# Reading a nanobody interface with a PqqD family protein

The target, an HPr-rel-A system PqqD family protein from Alphaproteobacteria: MSAPAQSVFSPTVDLSRLGSLAVSRNGFVFDPKSGQSFTVNATGLTTLELLQGGISAREIAMKLAEVYRVPLEIALGGVEGFLRQLARNLP

The starting nanobody: QVQLQESGGGLVQAGGSLRLSCAASGRTISNYDMGWFRQAPGKEREFVAAVLWSNGKTYNADSVKGRFTISRDNAKNTVSLQMNSLKPEDTAVYYCAAIGLVSIKPNPNIYWGQGTQVTVSS

Predicted complex (target, then binder):
């Protein structure tokens, strides 16, 4: 019996870690713990803010699919990839 | 940077077929979900078809389901759209897209081609 779709999206980033980030309105992100910074794209900023607000990756993907008029699977892959990239940038 | 160049558009009679091609340059498309969108005059751009990079699965808009088939060739860095049983309603500019969507880089959500005109006459 295969796992539900949500288990494929198990985030590798600790949500409490996300709360420590300094995020600007233009998508500049600073991590005071590691001293690293990066700039997310517009959808990346929206995704990060929703994650910080406790919204699930699946719910975020549903919203992105609606806004960008793409299939849900595309949006799910986008959010999953973003979480993996965040994990690499937030040691 | 991904640059996309569509080709294969033109005038075709209703019921006919056409194959669009999209050549990518600047970066390989092997890590991008690829798609086709279209825009008829006075309408918003709408989704037509997509193919995932991760598993090759395809998705079609309901309006083209069973008639259009998207495919990708990572070795040639191309994506194609086979369009069968064409209808006048399919008349539009067709855009190739490389979909990055959510990124930790300040790139566009979607990289767009310049478009190719498809006109279906009755």
């Amino acid at each position: 019996m295969s796992a539900p779709a949500q288990s494929v999206f198990s985030p590798t980033v600790d949500l409490s870690r996300l709360g420590s980030l300094a995020v600007s309105r233009n998508g500049f992100v600073f991590d005071p713990k590691s001293g690293q910074s990066f700039t997310v794209n517009a959808t990346g900023l929206t995704t990060l803010e929703l994650l910080q607000g406790g919204i699930s990756a699946r719910e975020i993907a549903m919203k992105l699919a609606e806004v960008y008029r793409v299939p849900l699977e595309i949006a799910l892959g986008g959010v999953e990839g973003f979480l993996r990239q965040l994990a690499r940038n937030l040691p | 940077q991904v640059q996309l160049q569509e080709s294969g558009g033109g005038l075709v009679q209703a019921g006919g077929s056409l194959r669009l091609s999209c050549a990518a340059s600047g970066r390989t498309i092997s890590n991008y979900d690829m798609g086709w969108f279209r825009q008829a005059p006075g309408k918003e751009r709408e989704f037509v078809a997509a193919v995932l990079w991760s598993n090759g699965k395809t998705y079609n808009a309901d309006s083209v389901k069973g008639r259009f088939t998207i495919s990708r060739d990572n070795a040639k860095n191309t994506v194609s759209l086979q369009m069968n049983s064409l209808k006048p309603e399919d008349t539009a500019v067709y855009y190739c897209a490389a979909i990055g969507l959510v990124s930790i880089k300040p790139n566009p959500n979607i990289y767009w081609g310049q478009g190719t005109q498809v006109t279906v006459s009755s």

The site takes in the target's strand at Phe38 and Thr39, the adjoining loop at Val40 and Asn41, and a largely helical surface including Thr43, Tyr68, Ile74, Phe82 and Gln85. Numbering is sequential along each chain and follows no antibody scheme. All structures and effects here come from computer prediction, not from measurement. Each step mutates the current lead, the best binder so far.

## The CDR3 loop

Problem 1. Binder Ile104 lies against target Phe38, Val40, Phe82, Gln85 and Leu86, and binder Pro106 rests on target Thr39. Does mutating Ile104 to Val and Pro106 to Gly hurt binding?

Solution. Yes, predicted binding suffers badly, and no reliable complex emerges. Valine is shorter and glycine may loosen the loop, but their effects cannot be separated.

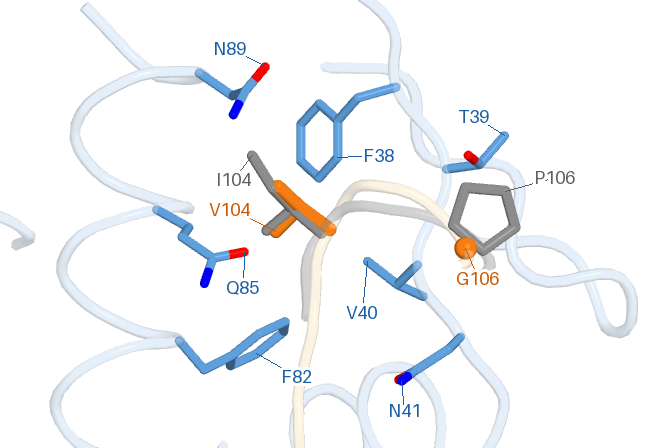
Ile104 to Val and Pro106 to Gly near target Phe38, Thr39 and Phe82, with old side chains gray, new ones orange and target residues blue. Each close-up shows one of several predicted models, with close polar atoms joined by dashes; the text counts only contacts that most of the models share.

Problem 2. Binder Ile99 contacts target Ile74. What happens to affinity with Ile99 to Ser?

Solution. Predicted affinity falls steeply, and the model cannot place the binder with confidence. A small polar serine probably cannot replace isoleucine's hydrophobic packing.

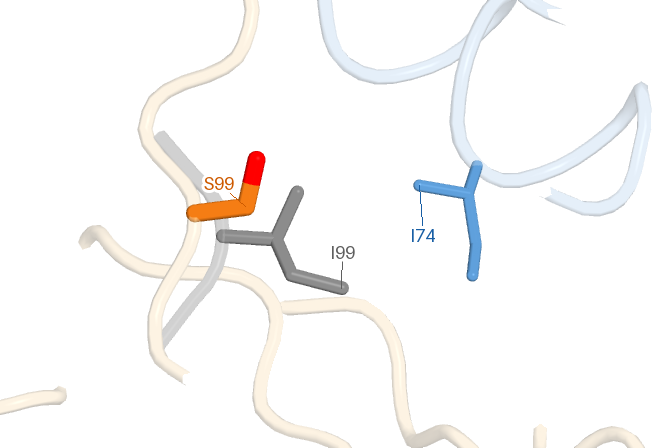
Ile99 to Ser beside target Ile74.

## Around target Asn41 and Ile74

Problem 3. Binder Asp33 touches target Ile74, and the backbone of binder Ser103 hydrogen-bonds to target Asn41. True or false: Asp33 to Ser with Ser103 to Arg would boost affinity.

Solution. False; predicted affinity goes down. Both positions keep their contacts, and binder Trp53 and Tyr59 gain target Gly77 and Ile74, respectively. However, binder Lys105 loses its backbone bond to target Asn41, and binder Asn109 stops packing on target Thr43. CDR3 may sit less snugly, through either mutation.

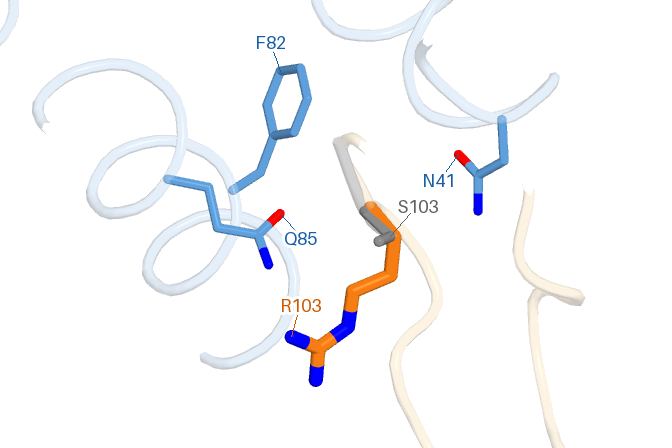
Ser103 to Arg near target Asn41, Phe82 and Gln85.

Problem 4. Binder Tyr59 leans on target Pro71 and Glu73, and binder Pro106 on target Thr39. Does Tyr59 to Val with Pro106 to Thr hurt binding?

Solution. Yes, modelled binding is far weaker, with no dependable binding geometry. The loss of the aromatic ring, of proline's rigidity, or of both could be responsible.

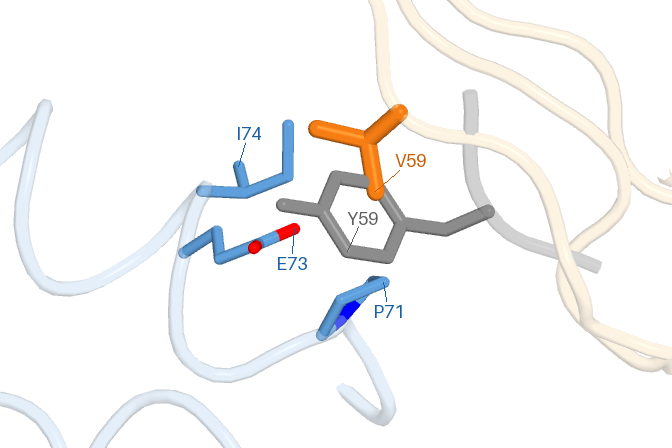
Tyr59 to Val near target Pro71, Glu73 and Ile74.

Problem 5. Binder Ser103 holds target Asn41 through its backbone. What happens to affinity with Ser103 to Leu alone?

Solution. Computed affinity drops sharply, and the docking becomes uncertain. Even a residue that bonds through its backbone needs room for its side chain, and branched leucine may not fit.

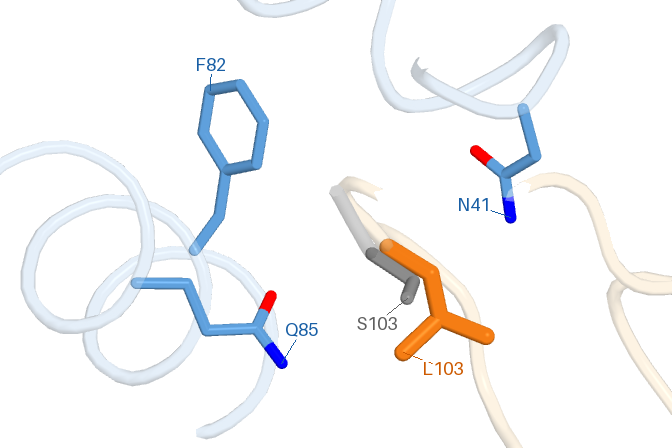
Ser103 to Leu near target Asn41, Phe82 and Gln85.

Problem 6. True or false: Ser103 to Tyr, at that same contact with target Asn41, would boost affinity.

Solution. False; expected affinity goes far down, again without a trustworthy complex. A rigid ring probably crowds the backbone pairing, whereas flexible arginine could bend away and preserve it.

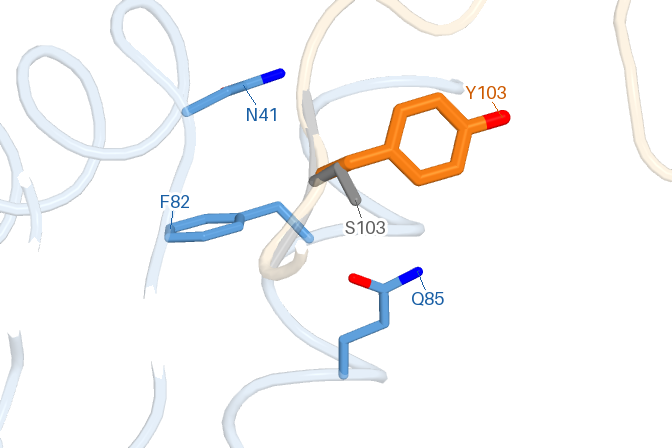
Ser103 to Tyr near target Asn41, Phe82 and Gln85.

Problem 7. Binder Tyr59 meets target Pro71 and Glu73, while binder Ser103 pairs with target Asn41. Does Tyr59 to Phe with Ser103 to Pro hurt binding?

Solution. Yes, predicted binding is much poorer, and no convincing arrangement appears. Proline lacks a backbone NH and could disrupt the pairing, although the lost tyrosine hydroxyl may also matter.

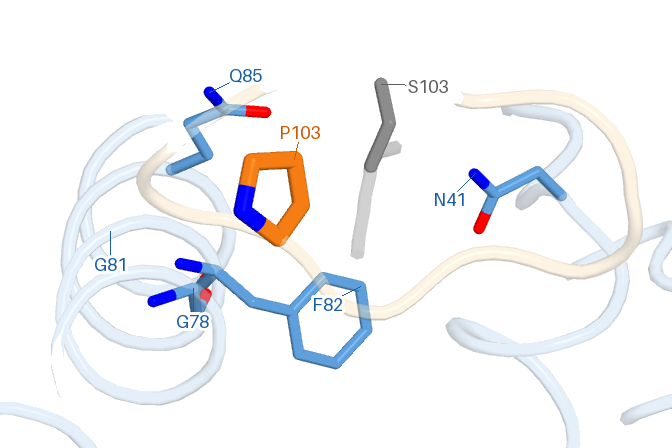
Ser103 to Pro, overlaid on the earlier design's pose, near target Asn41, Phe82 and Gln85.

Problem 8. Binder Asp33 sits against target Ile74, and binder Lys105 pairs backbone to backbone with target Thr39 and Asn41. What happens to affinity with Asp33 to Tyr and Lys105 to Arg?

Solution. Predicted affinity rises, and this becomes the current lead. Tyr33 covers target Ile74 and Gly77, while Arg105 keeps the pairing. Binder Phe47 and Tyr59 take over from Ala50 and Leu52 on target Ile74, and binder Ile110 reaches target Tyr68. An aromatic ring plausibly suits this nonpolar patch better than a carboxylate, but neither mutation is tested alone.

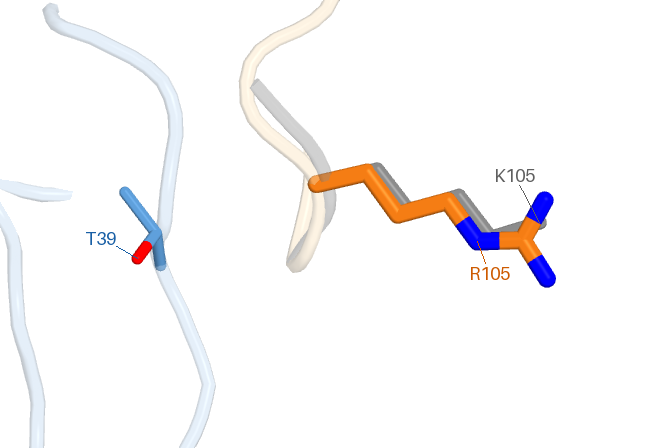
Lys105 to Arg beside target Thr39.

Problem 9. Binder Leu52, in CDR2, now has no consistent contact with the target. True or false: Leu52 to Arg would boost affinity.

Solution. True, modelled affinity goes up, and Arg52 joins the current lead. It only grazes target Gly77, so the contacts at this step do not explain the gain.

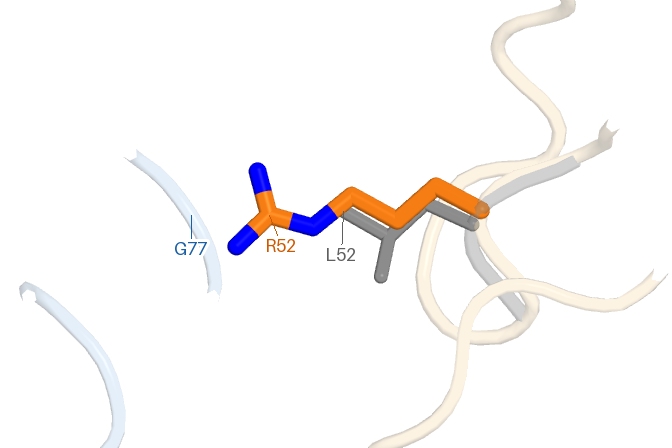
Leu52 to Arg beside target Gly77.

## CDR3 along the strand and target Tyr68

Problem 10. Binder Ile110 rests on target Tyr68. Does Ile110 to Val hurt binding?

Solution. Yes, it weakens predicted binding. Val110 makes no lasting contact, probably because it is one carbon too short to reach the ring.

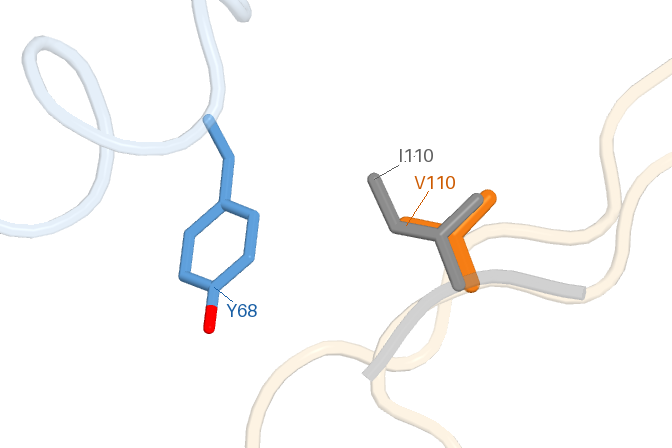
Ile110 to Val beside target Tyr68.

Problem 11. Binder Arg105 pairs with the backbone of target Thr39 and Asn41, and binder Pro108 brushes that asparagine. What happens to affinity with Arg105 to Gly and Pro108 to Arg?

Solution. Computed affinity falls. Both positions keep their contacts, and binder Ser103 adds a hydrogen bond to target Asn41, but binder Val102 and Pro106 lose their packing on target Gly78 and Thr39, respectively. Adding a glycine and removing a proline may leave the loop too flexible.

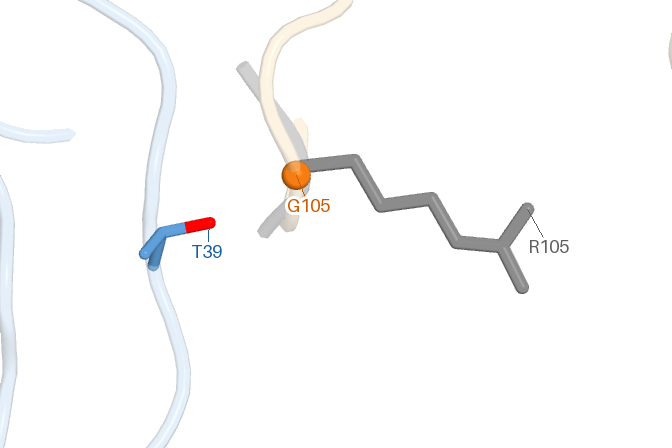
Arg105 to Gly beside target Thr39.

Problem 12. Binder Ile104 nestles among target Phe38, Val40, Phe82, Gln85, Leu86 and now Asn89. Binder Asn109 hydrogen-bonds to and packs against target Thr43 and Tyr68. True or false: Ile104 to Thr with Asn109 to Ala would boost affinity.

Solution. True, predicted affinity goes up, and the current lead takes both mutations. Thr104 gives up target Val40 but keeps most of the packing and its backbone bond to target Gln85, adding side-chain hydrogen bonds to target Gln85 and Asn89. Ala109 retains only packing on target Tyr68, and binder Val102 settles against target Thr43. Threonine seems suited to a hydrophobic pocket with a polar rim, though either mutation could supply the gain.

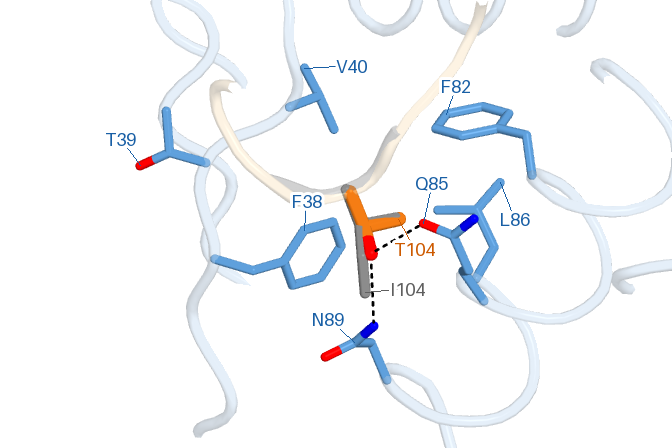
Ile104 to Thr among target Phe38, Phe82, Gln85, Leu86 and Asn89.

## The helical face and its edges

Problem 13. Binder Leu101 packs against target Tyr68 and Ala75, with backbone bonds to target Asn41 and Thr43. The backbone of binder Asn107 also bonds to target Asn41. Does Leu101 to Asn with Asn107 to Leu hurt binding?

Solution. Yes, expected binding drops greatly, and the binder's placement is unreliable. Putting a polar amide in a nonpolar pocket is a plausible cause, but Leu107 may contribute.

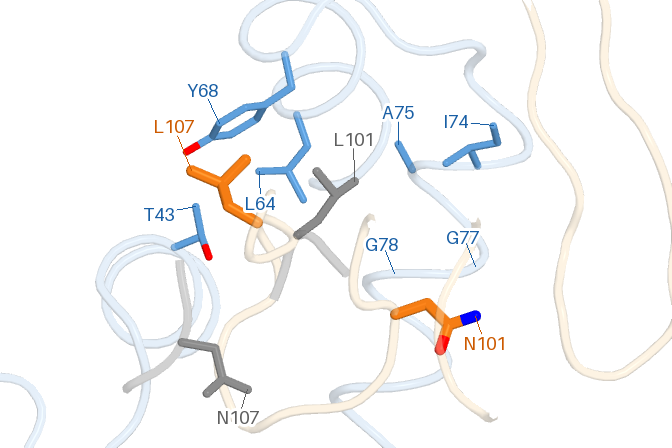
Leu101 to Asn and Asn107 to Leu, overlaid on the earlier design's pose, near target Thr43, Tyr68 and Ala75.

Problem 14. Binder Val102 sits against target Thr43, Thr47 and Phe82, and binder Arg105 pairs with target Thr39 and Asn41. What happens to affinity with Val102 to Arg and Arg105 to Leu?

Solution. Predicted affinity plunges, leaving no credible complex. Burying a long, charged side chain at 102 is probably costly, though this step cannot clear Leu105.

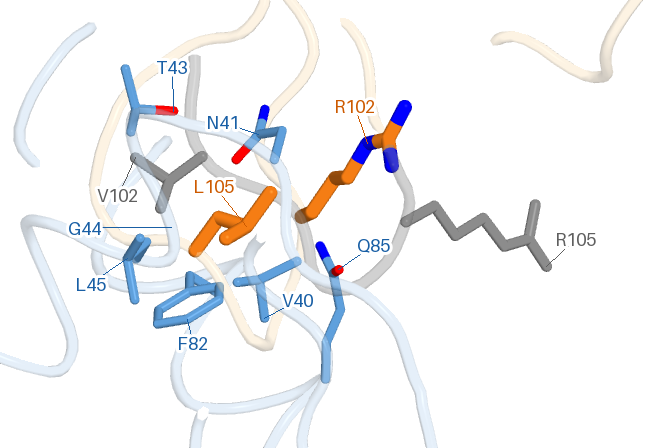
Val102 to Arg and Arg105 to Leu, overlaid on the earlier design's pose, near target Asn41, Thr43 and Phe82.

Problem 15. Binder Val102 occupies that same pocket, and binder Ser103 bonds to target Asn41. True or false: Val102 to Tyr with Ser103 to Lys would boost affinity.

Solution. False; modelled affinity goes down. Tyr102 reaches further, to target Gly44, Leu64, Gly78 and Val79, and hydrogen-bonds to target Thr47. Yet Lys103 keeps only the backbone-to-backbone part of its bonding to target Asn41. Among other shifts, binder Tyr33 leaves target Gly77, and binder Arg52 loses a salt bridge that it makes with target Glu80 in the current lead. The added bulk may displace the binder, outweighing the new contacts.

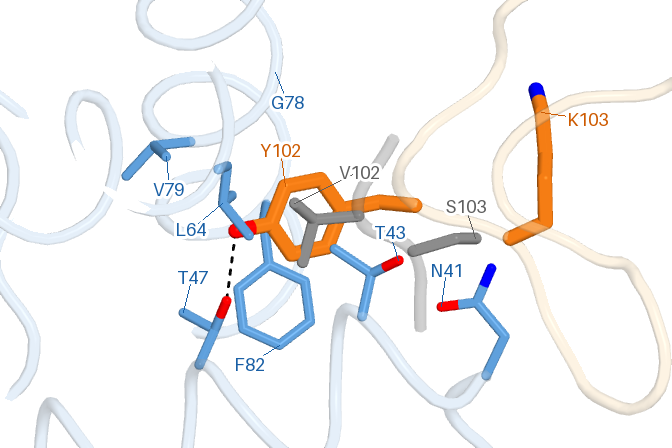
Val102 to Tyr and Ser103 to Lys near target Asn41, Thr47, Leu64 and Phe82.

Problem 16. Binder Leu101 fills the space beside target Tyr68 and Ala75. Does Leu101 to Val hurt binding?

Solution. Yes, predicted binding is far weaker. Val101 keeps the backbone bonds but trades those neighbours for target Leu64, while binder Val102 picks up target Val79. The pocket apparently needs leucine's reach and shape as well as its hydrophobicity.

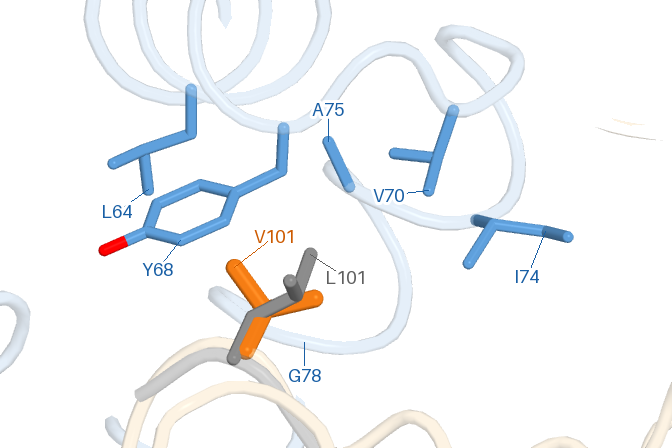
Leu101 to Val near target Leu64, Tyr68 and Ala75.

Problem 17. Binder Arg52 forms a salt bridge with target Glu80, close to the like-charged target Arg84, and binder Pro106 lies on target Thr39. What happens to affinity with Arg52 to Leu and Pro106 to Ser?

Solution. Computed affinity falls. Leu52 has no regular partner, and Ser106 only skims target Thr39 and Asn41. The result agrees with step 9 in favoring arginine at 52, though losing proline may add to the cost.

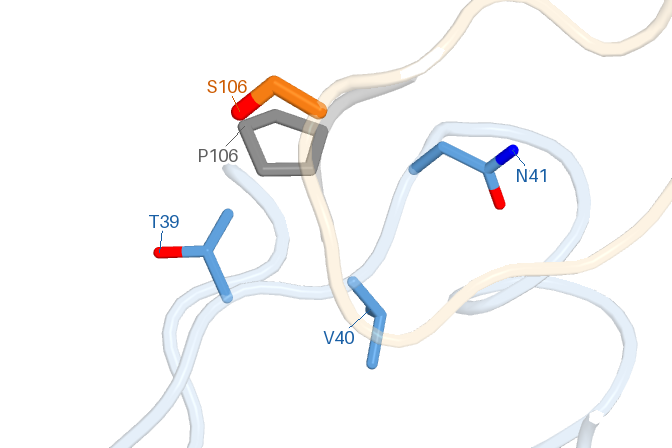
Pro106 to Ser near target Thr39, Val40 and Asn41.

## What this target wants

The best design overall is the lead from step 12, carrying Asp33 to Tyr, Leu52 to Arg, Ile104 to Thr, Lys105 to Arg and Asn109 to Ala. It is predicted, with a confidently modelled interface, to bind far better than the starting nanobody.

Its sequence: QVQLQESGGGLVQAGGSLRLSCAASGRTISNYYMGWFRQAPGKEREFVAAVRWSNGKTYNADSVKGRFTISRDNAKNTVSLQMNSLKPEDTAVYYCAAIGLVSTRPNPAIYWGQGTQVTVSS

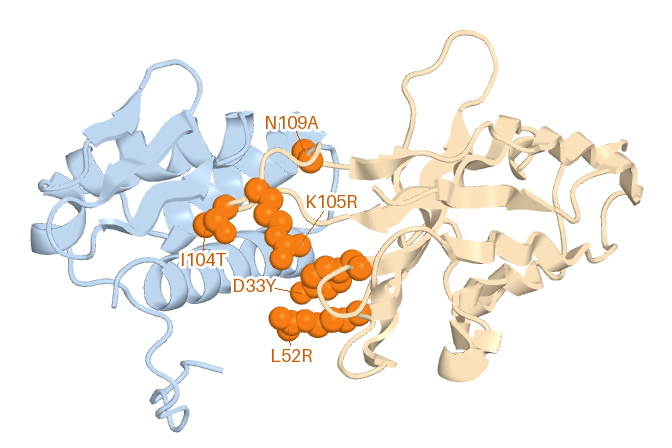
The final complex, with the target pale blue, the binder pale orange and side chains that differ from the start as orange spheres.

The predictions favor a CDR3 whose backbone bonds to target Thr39, Asn41 and Thr43 through binder positions 101, 103, 105 and 107. They prefer small serine at 103, and every variant lacking proline at 106 or 108 fares worse, although always alongside another mutation.

Around that backbone, they favor fitted nonpolar side chains: binder Leu101 and Ile110 against target Tyr68, compact Val102 by target Phe82, and Ile99, which ends up on target Val70. The pocket at 104 accommodates threonine, whose hydroxyl reaches target Gln85 and Asn89, and alanine suffices at 109. Outside CDR3, the best model covers target Ile74 with binder Tyr33, Phe47 and Tyr59, and sets binder Arg52 opposite target Glu80.

The predictions argue against bulk or proline at 103, shorter side chains at 99, 101 or 110, and, less certainly, large or charged ones at 102.